Client: A protein surface that mixes oily and polar groups is awkward to bind: covering the oily ones pays, but stripping water from the polar ones costs energy unless they find new partners. That is the problem with my target, a dTTP/UTP pyrophosphatase from Legionellaceae.

The target sequence is: MKSNAQLKIILASASPRRLQILQHHGLTAVVMPADIEEIRQEDEEAKEYVTRLAREKAQTILSQGAIEDVDLILAADTTVAYQEHILEKPRDHEDASRMLHLLSGNSHEVYTGYALIFLPEQQWCVNYVTTHITFHSLTEQQIKNYIDSGDPFDKAGGYGIQQVRDSFVKEIKGSYYNVMGLPIEEILKKISLREFNSFES

The starting design, a 76-residue helical minibinder, is: MSLEERLEEAIEEFVNQMELSLQFIRRLLRRIERSGDEGEKERLRRWIERVLEFMERYYEIFMEEAEEILREMRRQ

Structure prediction before any mutation:
Amino acid sequence: MKSNAQLKIILASASPRRLQILQHHGLTAVVMPADIEEIRQEDEEAKEYVTRLAREKAQTILSQGAIEDVDLILAADTTVAYQEHILEKPRDHEDASRMLHLLSGNSHEVYTGYALIFLPEQQWCVNYVTTHITFHSLTEQQIKNYIDSGDPFDKAGGYGIQQVRDSFVKEIKGSYYNVMGLPIEEILKKISLREFNSFES
Amino acid sequence: MSLEERLEEAIEEFVNQMELSLQFIRRLLRRIERSGDEGEKERLRRWIERVLEFMERYYEIFMEEAEEILREMRRQ
Repeated sequence: MKSNAQLKIILASASPRRLQILQHHGLTAVVMPADIEEIRQEDEEAKEYVTRLAREKAQTILSQGAIEDVDLILAADTTVAYQEHILEKPRDHEDASRMLHLLSGNSHEVYTGYALIFLPEQQWCVNYVTTHITFHSLTEQQIKNYIDSGDPFDKAGGYGIQQVRDSFVKEIKGSYYNVMGLPIEEILKKISLREFNSFES
Repeated sequence: MSLEERLEEAIEEFVNQMELSLQFIRRLLRRIERSGDEGEKERLRRWIERVLEFMERYYEIFMEEAEEILREMRRQ
């Protein structure tokens, strides 16, 4: 059986943070950011949206073909939802401020959809993970200083949990890594289960 | 872990990932060179652009981490 270090993984995501999570858990990957349109469909819930995008990213990589010696394609997509509003990456400073004011003193959800394709069999596992986050009430200066750091602009909801965990966050219910963008605990379980099923089948 | 050891770890991680990304780009370039299909070539070029964009972002993250470690060294 291959160890985690021997698995040849394609990560279908542009997120350096997802790569870091994999590395910290003994996995290596080649990053191949999928080129898909990230457009929410009519009446699509946040969890459905990220799950569909993760599936589409993985399918895009699979469809390219000619990727030799790959054991696993892994895709993920993360969004922040507050009262049915999806908060994507801020467009500018004003948008980041709007998002952080919405989240200040409130609870919200972080959804990460993931898709795994085990190769060569092309066995799919697709699901999502939810984490609940509650922020302290934030001051105007806290919000301004954080936005001025530049950290919000490549992150759903306008914040990176790693940077704000000790200052903004009152409570986390669920996986911390899911908030960072990759539910590694669930993914490792799926990898382990596939090894068991493959051995017996 | 000392601040010097932290910086050495950060450098190692950065170098390793950049090498993997560049090796992948070179594989894509070889596929472009062998392709007789202009649609495939264009898709592969866009793919290379996406890998390069990731590398730029990863470099920025590395620089921020290295600068923080150096700032901490000056305080000691």

Consultant: All structures here are computed, and each change in binding reflects how a prediction model rates that variant's interface, with nothing measured. The starting design has no reliably predicted position on the target. It is our initial lead, and each variant is built on and compared with the current lead.

Client: Take Arg50Phe, Val51Trp and Arg57Leu, all in the binder's second helix, where the old residues have no established contacts. Do they improve binding?

Consultant: No, predicted binding is worse. The binder still has no clear placement, so contacts can't explain the drop, and no single mutation can be blamed.

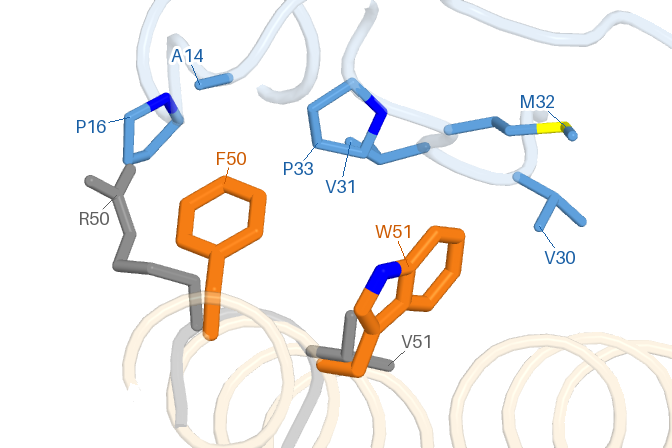
Arg50Phe and Val51Trp near target Val31, Met32 and Pro33, with the old binder overlaid on the new pose; old side chains are gray, new ones orange and target residues blue. Throughout, dashed lines are the polar contacts of just the one model drawn; only those that persist from model to model count as bonds in the text.

Client: How does Phe54Leu stack up against the current lead? It is in the same helix, again with no known contacts.

Consultant: Behind it, in the prediction. Leucine keeps the position oily while giving up the ring, but without a dependable pose I can't say why that hurts.

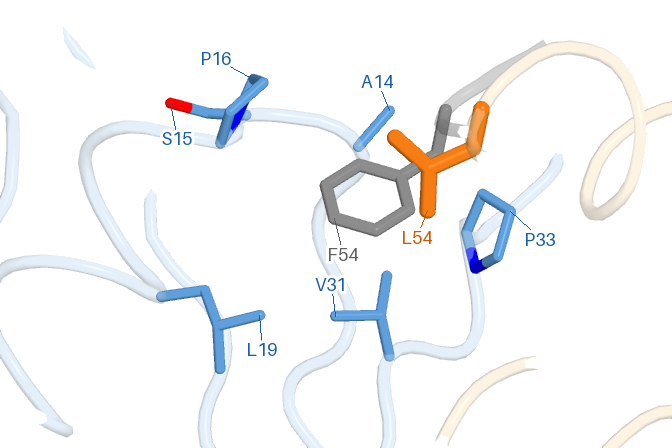
Phe54Leu with target Ala14, Leu19 and Val31.

Client: Consider Tyr58Val, one turn along and likewise without a known partner. Does it raise, lower or preserve binding?

Consultant: It lowers predicted binding. Valine is shorter and generally less suited to helices, though the placement remains too uncertain to show a cause.

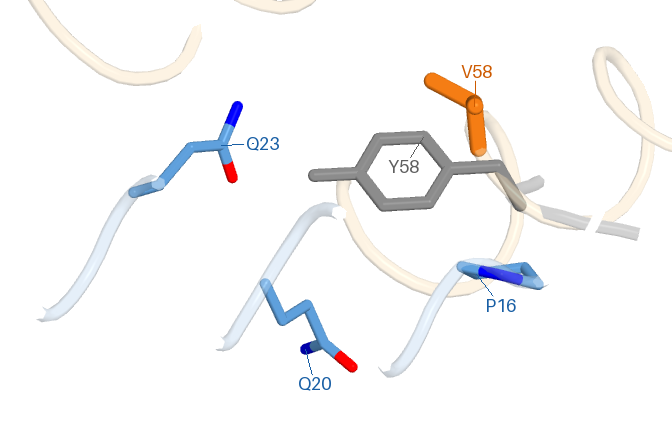
Tyr58Val with target Pro16, Gln20 and Gln23.

Client: In the binder's first helix, Gln17, Phe24 and Arg31 have no defined contacts either. Do Gln17Met, Phe24Trp and Arg31Tyr together help?

Consultant: No, the variant is predicted to bind worse. The added hydrophobic bulk brings no convincing pose, and the three effects can't be separated.

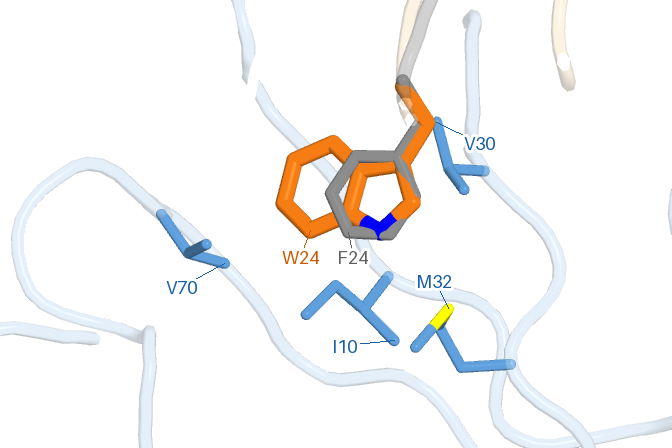
Phe24Trp near target Ile10, Val30 and Met32, with the old binder overlaid on the new pose.

Client: How does Phe54Gln compare, with a polar side chain replacing that unplaced ring?

Consultant: It is predicted to be roughly level, so the starting design stays the lead. Neither docks convincingly, so the tie says little about what this position needs.

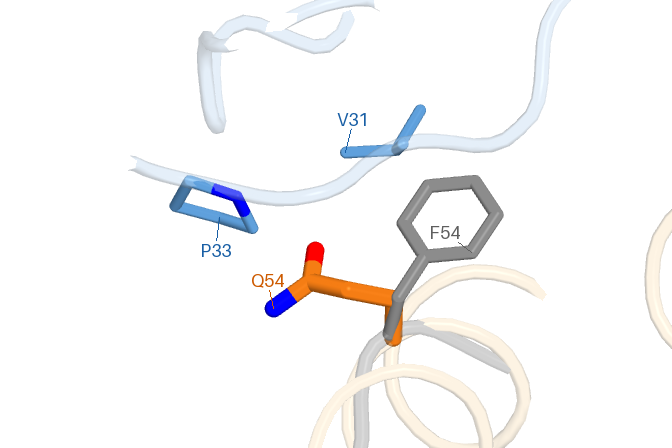
Phe54Gln near target Val31 and Pro33, with the old binder overlaid on the new pose.

Client: Consider Glu13Phe, in the first helix. The glutamate has no identifiable partner. Which way does binding go?

Consultant: Predicted binding rises greatly, and this becomes the current lead. The binder now has a defined pose, with Phe13 resting against the target's helical Gln23 and His24. A ring can lie against amide and imidazole groups without burying a charge, which probably helps anchor the helix.

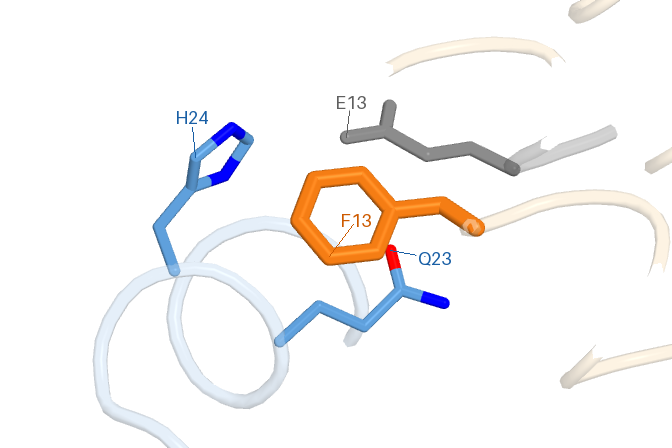
Glu13Phe with target Gln23 and His24.

Client: Does Phe13Trp, enlarging the ring that meets target Gln23 and His24, make it bind better?

Consultant: No, predicted binding is far worse, and the defined pose is gone. The larger indole may not fit where the phenyl ring does. We keep Phe13.

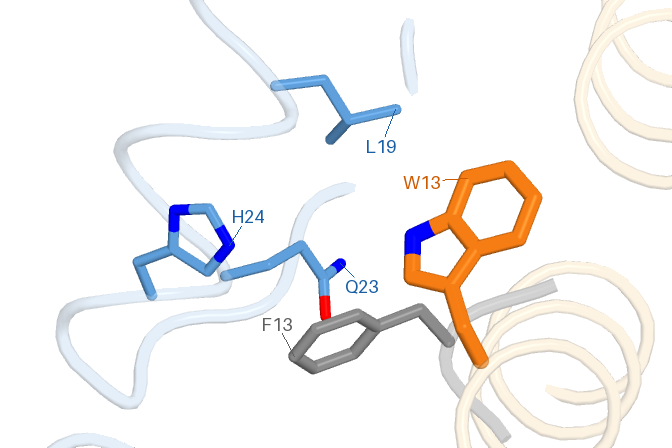
Phe13Trp with target Leu19, Gln23 and His24.

Client: Trp47, in the second helix, touches target Met32, Ile61, Gln64, Gly65 and Ala66, and hydrogen-bonds to Gln64. Where does Trp47Met stand against the current lead?

Consultant: Far ahead in the prediction, so it is carried forward. Met47 touches only target Met32 and Gln64, with no hydrogen bond, so contacts alone don't explain the gain. Perhaps a slim, flexible side chain lets the helix settle better than a rigid indole does.

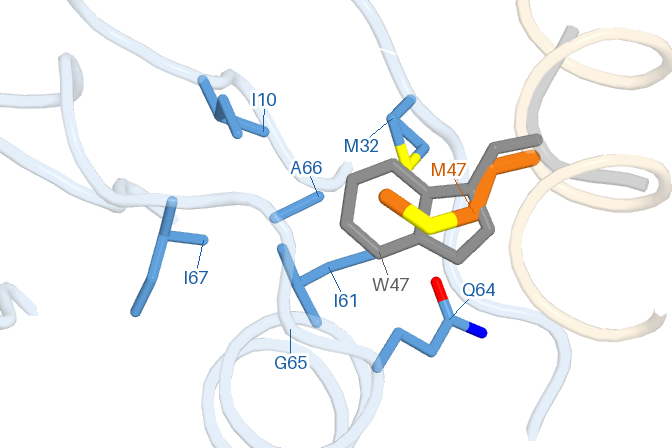
Trp47Met with target Met32, Gln64, Gly65 and Ala66.

Client: Consider Ile61Phe, further along the second helix, where the isoleucine sits against target Pro16. What happens to binding?

Consultant: It goes up in the model, and we keep the mutation. Phe61 reaches target Pro16, Arg17 and Gln20, and aromatic rings often pair well with proline and arginine. Binder Phe54 also gains contact with target Ala14, and binder Glu65 hydrogen-bonds to target Gln20. Meanwhile binder Leu20, Phe24 and Arg50 lose touch with target Thr28, Ile10 and Asp35, respectively, so the benefit may involve a shift of the whole binder.

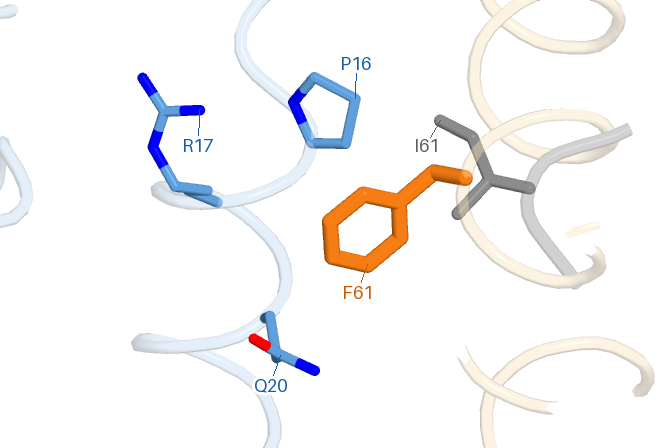
Ile61Phe with target Pro16, Arg17 and Gln20.

Client: Does Phe13Ser improve things, putting a small polar residue where the ring covers target Gln23 and His24?

Consultant: No, predicted binding falls. Ser13 only grazes target Gln23, and binder Glu9 loses its hydrogen bond to target His24. Binder Gln17 gains a hydrogen bond to target Gln23 and binder Tyr58 meets target Pro16, but these apparently don't make up for the ring.

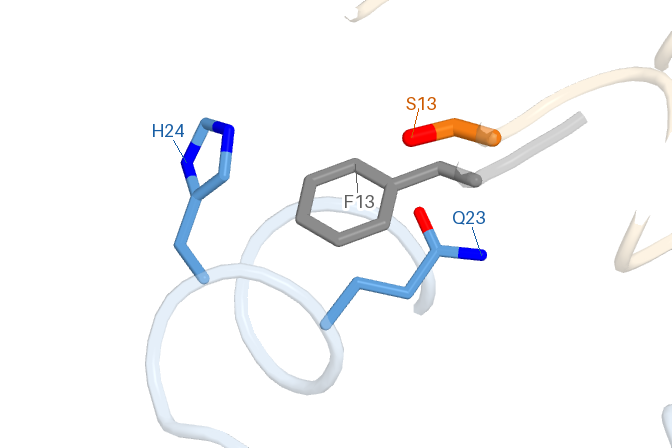
Phe13Ser with target Gln23 and His24.

Client: Arg30, in the first helix, makes no lasting contact with the target. How does Arg30Lys measure up?

Consultant: About even in the prediction, and it isn't adopted. Lys30 also stays clear of the target, though binder Arg57 picks up contact with target Ala14. Keeping the same charge away from the interface presumably changes little.

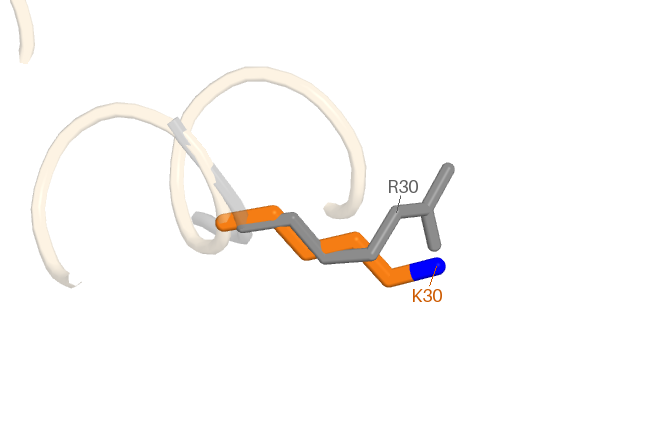
Arg30Lys, with no target residue close enough to draw.

Client: Consider Phe24Ala, Arg50Asn and Val51Ile together. Phe24 touches target Val30 and Met32, Arg50 touches target Pro33 and hydrogen-bonds to target Gln64, and Val51 touches target Met32. Is binding raised, lowered or preserved?

Consultant: Raised, by the prediction, and all three enter the current lead. Ala24 just brushes target Val30, as Ile51 does target Val31 and Pro33. Asn50 stays against target Pro33 and hydrogen-bonds to target Asp35. Binder Arg46 gains a salt bridge to that aspartate, while binder Arg31 trades its salt bridge with target Glu68 for a hydrogen bond to the backbone of target Gly65. The link from binder Glu9 to target His24 goes, as does that from binder Met47 to target Met32. Better polar pairing along the target's loops may outweigh the lost packing, but no one mutation can take the credit.

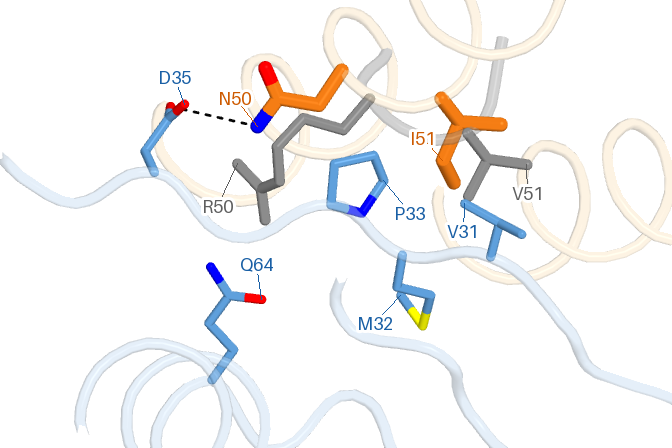
Arg50Asn and Val51Ile with target Val31, Met32, Pro33, Asp35 and Gln64.

Client: With Ala24 only skimming target Val30, does Ala24Glu give better binding?

Consultant: No, predicted binding stays about the same, so alanine remains. Glu24 does lean on target Val30, and target Ala66 gains a backbone hydrogen bond from binder Arg27 and contact with binder Met47. The cost of a charge beside an oily residue may offset those gains.

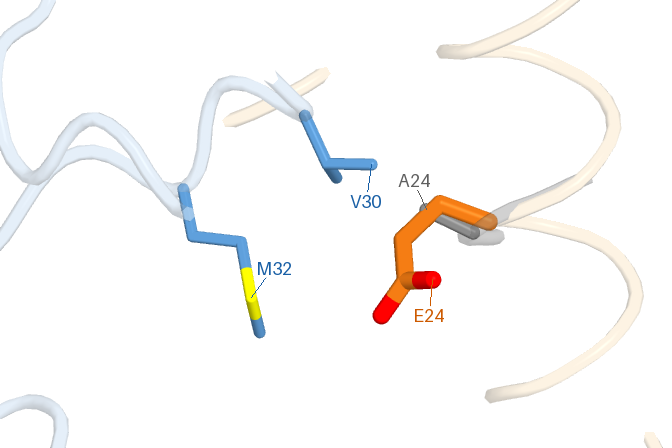
Ala24Glu with target Val30 and Met32.

Client: Binder Arg31 hydrogen-bonds to the backbone of target Gly65. How does Arg31His fare against the current lead?

Consultant: Roughly level in the model, and arginine stays. His31 rests on target Ala66 instead, suggesting that the hydrogen bond is replaceable.

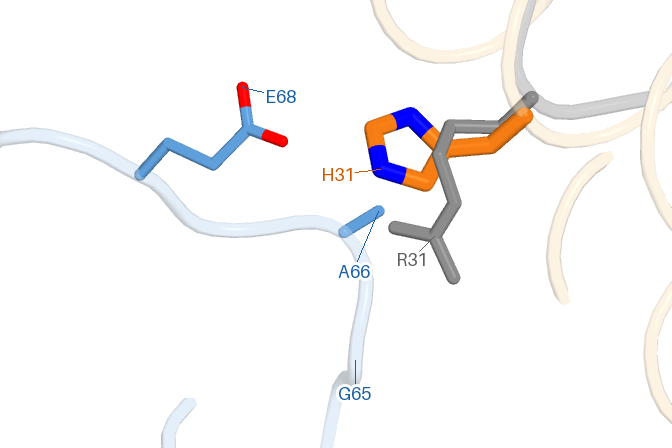
Arg31His with target Gly65, Ala66 and Glu68.

Client: Consider Phe54Met. The ring now sits among target Ala14, Leu19 and Val31. What does that do to binding?

Consultant: It lowers predicted binding sharply, and the binder loses its reliable placement. This oily patch seems to need a broad, rigid ring. That fits the earlier drop with leucine, while the tie with glutamine arose in a design with no defined pose to lose.

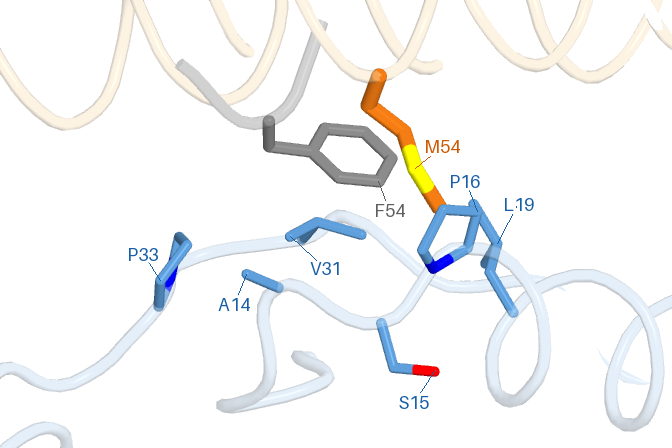
Phe54Met with target Ala14, Leu19 and Val31.

Client: Phe13 still lies against target Gln23 and His24. Does Phe13Ser help in the current lead, now that positions 24, 50 and 51 have changed?

Consultant: No, it is again predicted to bind worse. Ser13 holds no consistent target contact, and binder Tyr58 loses its hydrogen bond to target Gln23. Serine is probably too small to cover this spot in either setting.

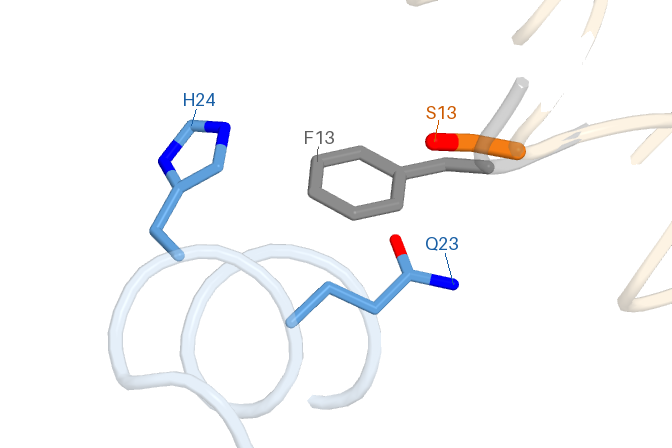
Phe13Ser with target Gln23 and His24.

Client: Which design comes out best overall?

Consultant: The one carrying Glu13Phe, Phe24Ala, Trp47Met, Arg50Asn, Val51Ile and Ile61Phe. It is predicted to bind far better than the start, with a confidently modelled interface.

Its sequence is: MSLEERLEEAIEFFVNQMELSLQAIRRLLRRIERSGDEGEKERLRRMIENILEFMERYYEFFMEEAEEILREMRRQ

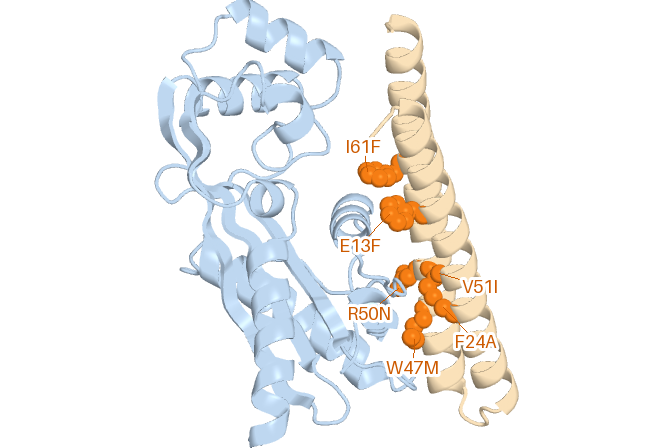
The final complex, with the target pale blue, the binder pale orange and side chains that differ from the start as orange spheres.

Client: So what does this target want from a binder?

Consultant: The predictions favor phenyl rings at three binder positions: 13 against target Gln23 and His24, 54 on target Ala14, Leu19 and Val31, and 61 over target Pro16, Arg17 and Gln20. Binder Tyr58 adds packing on target Pro16 and Leu19 and a hydrogen bond to target Gln23. Beside target Gln64, they favor flexible methionine over tryptophan at binder position 47.

Polar partners surround that packing, although their individual worth is untested: binder Arg46 and Asn50 pair with target Asp35, binder Glu65 with target Gln20, and binder Gln17 and Arg43 with the backbones of target Ala29 and Gln64, respectively. Binder positions 24, 30 and 31 look more tolerant.

The predictions argue against tryptophan or serine at 13, against replacing the ring at 54 with methionine or leucine, and against adding bulk simply to gain contacts. What they favor is a side chain sized and shaped for each patch.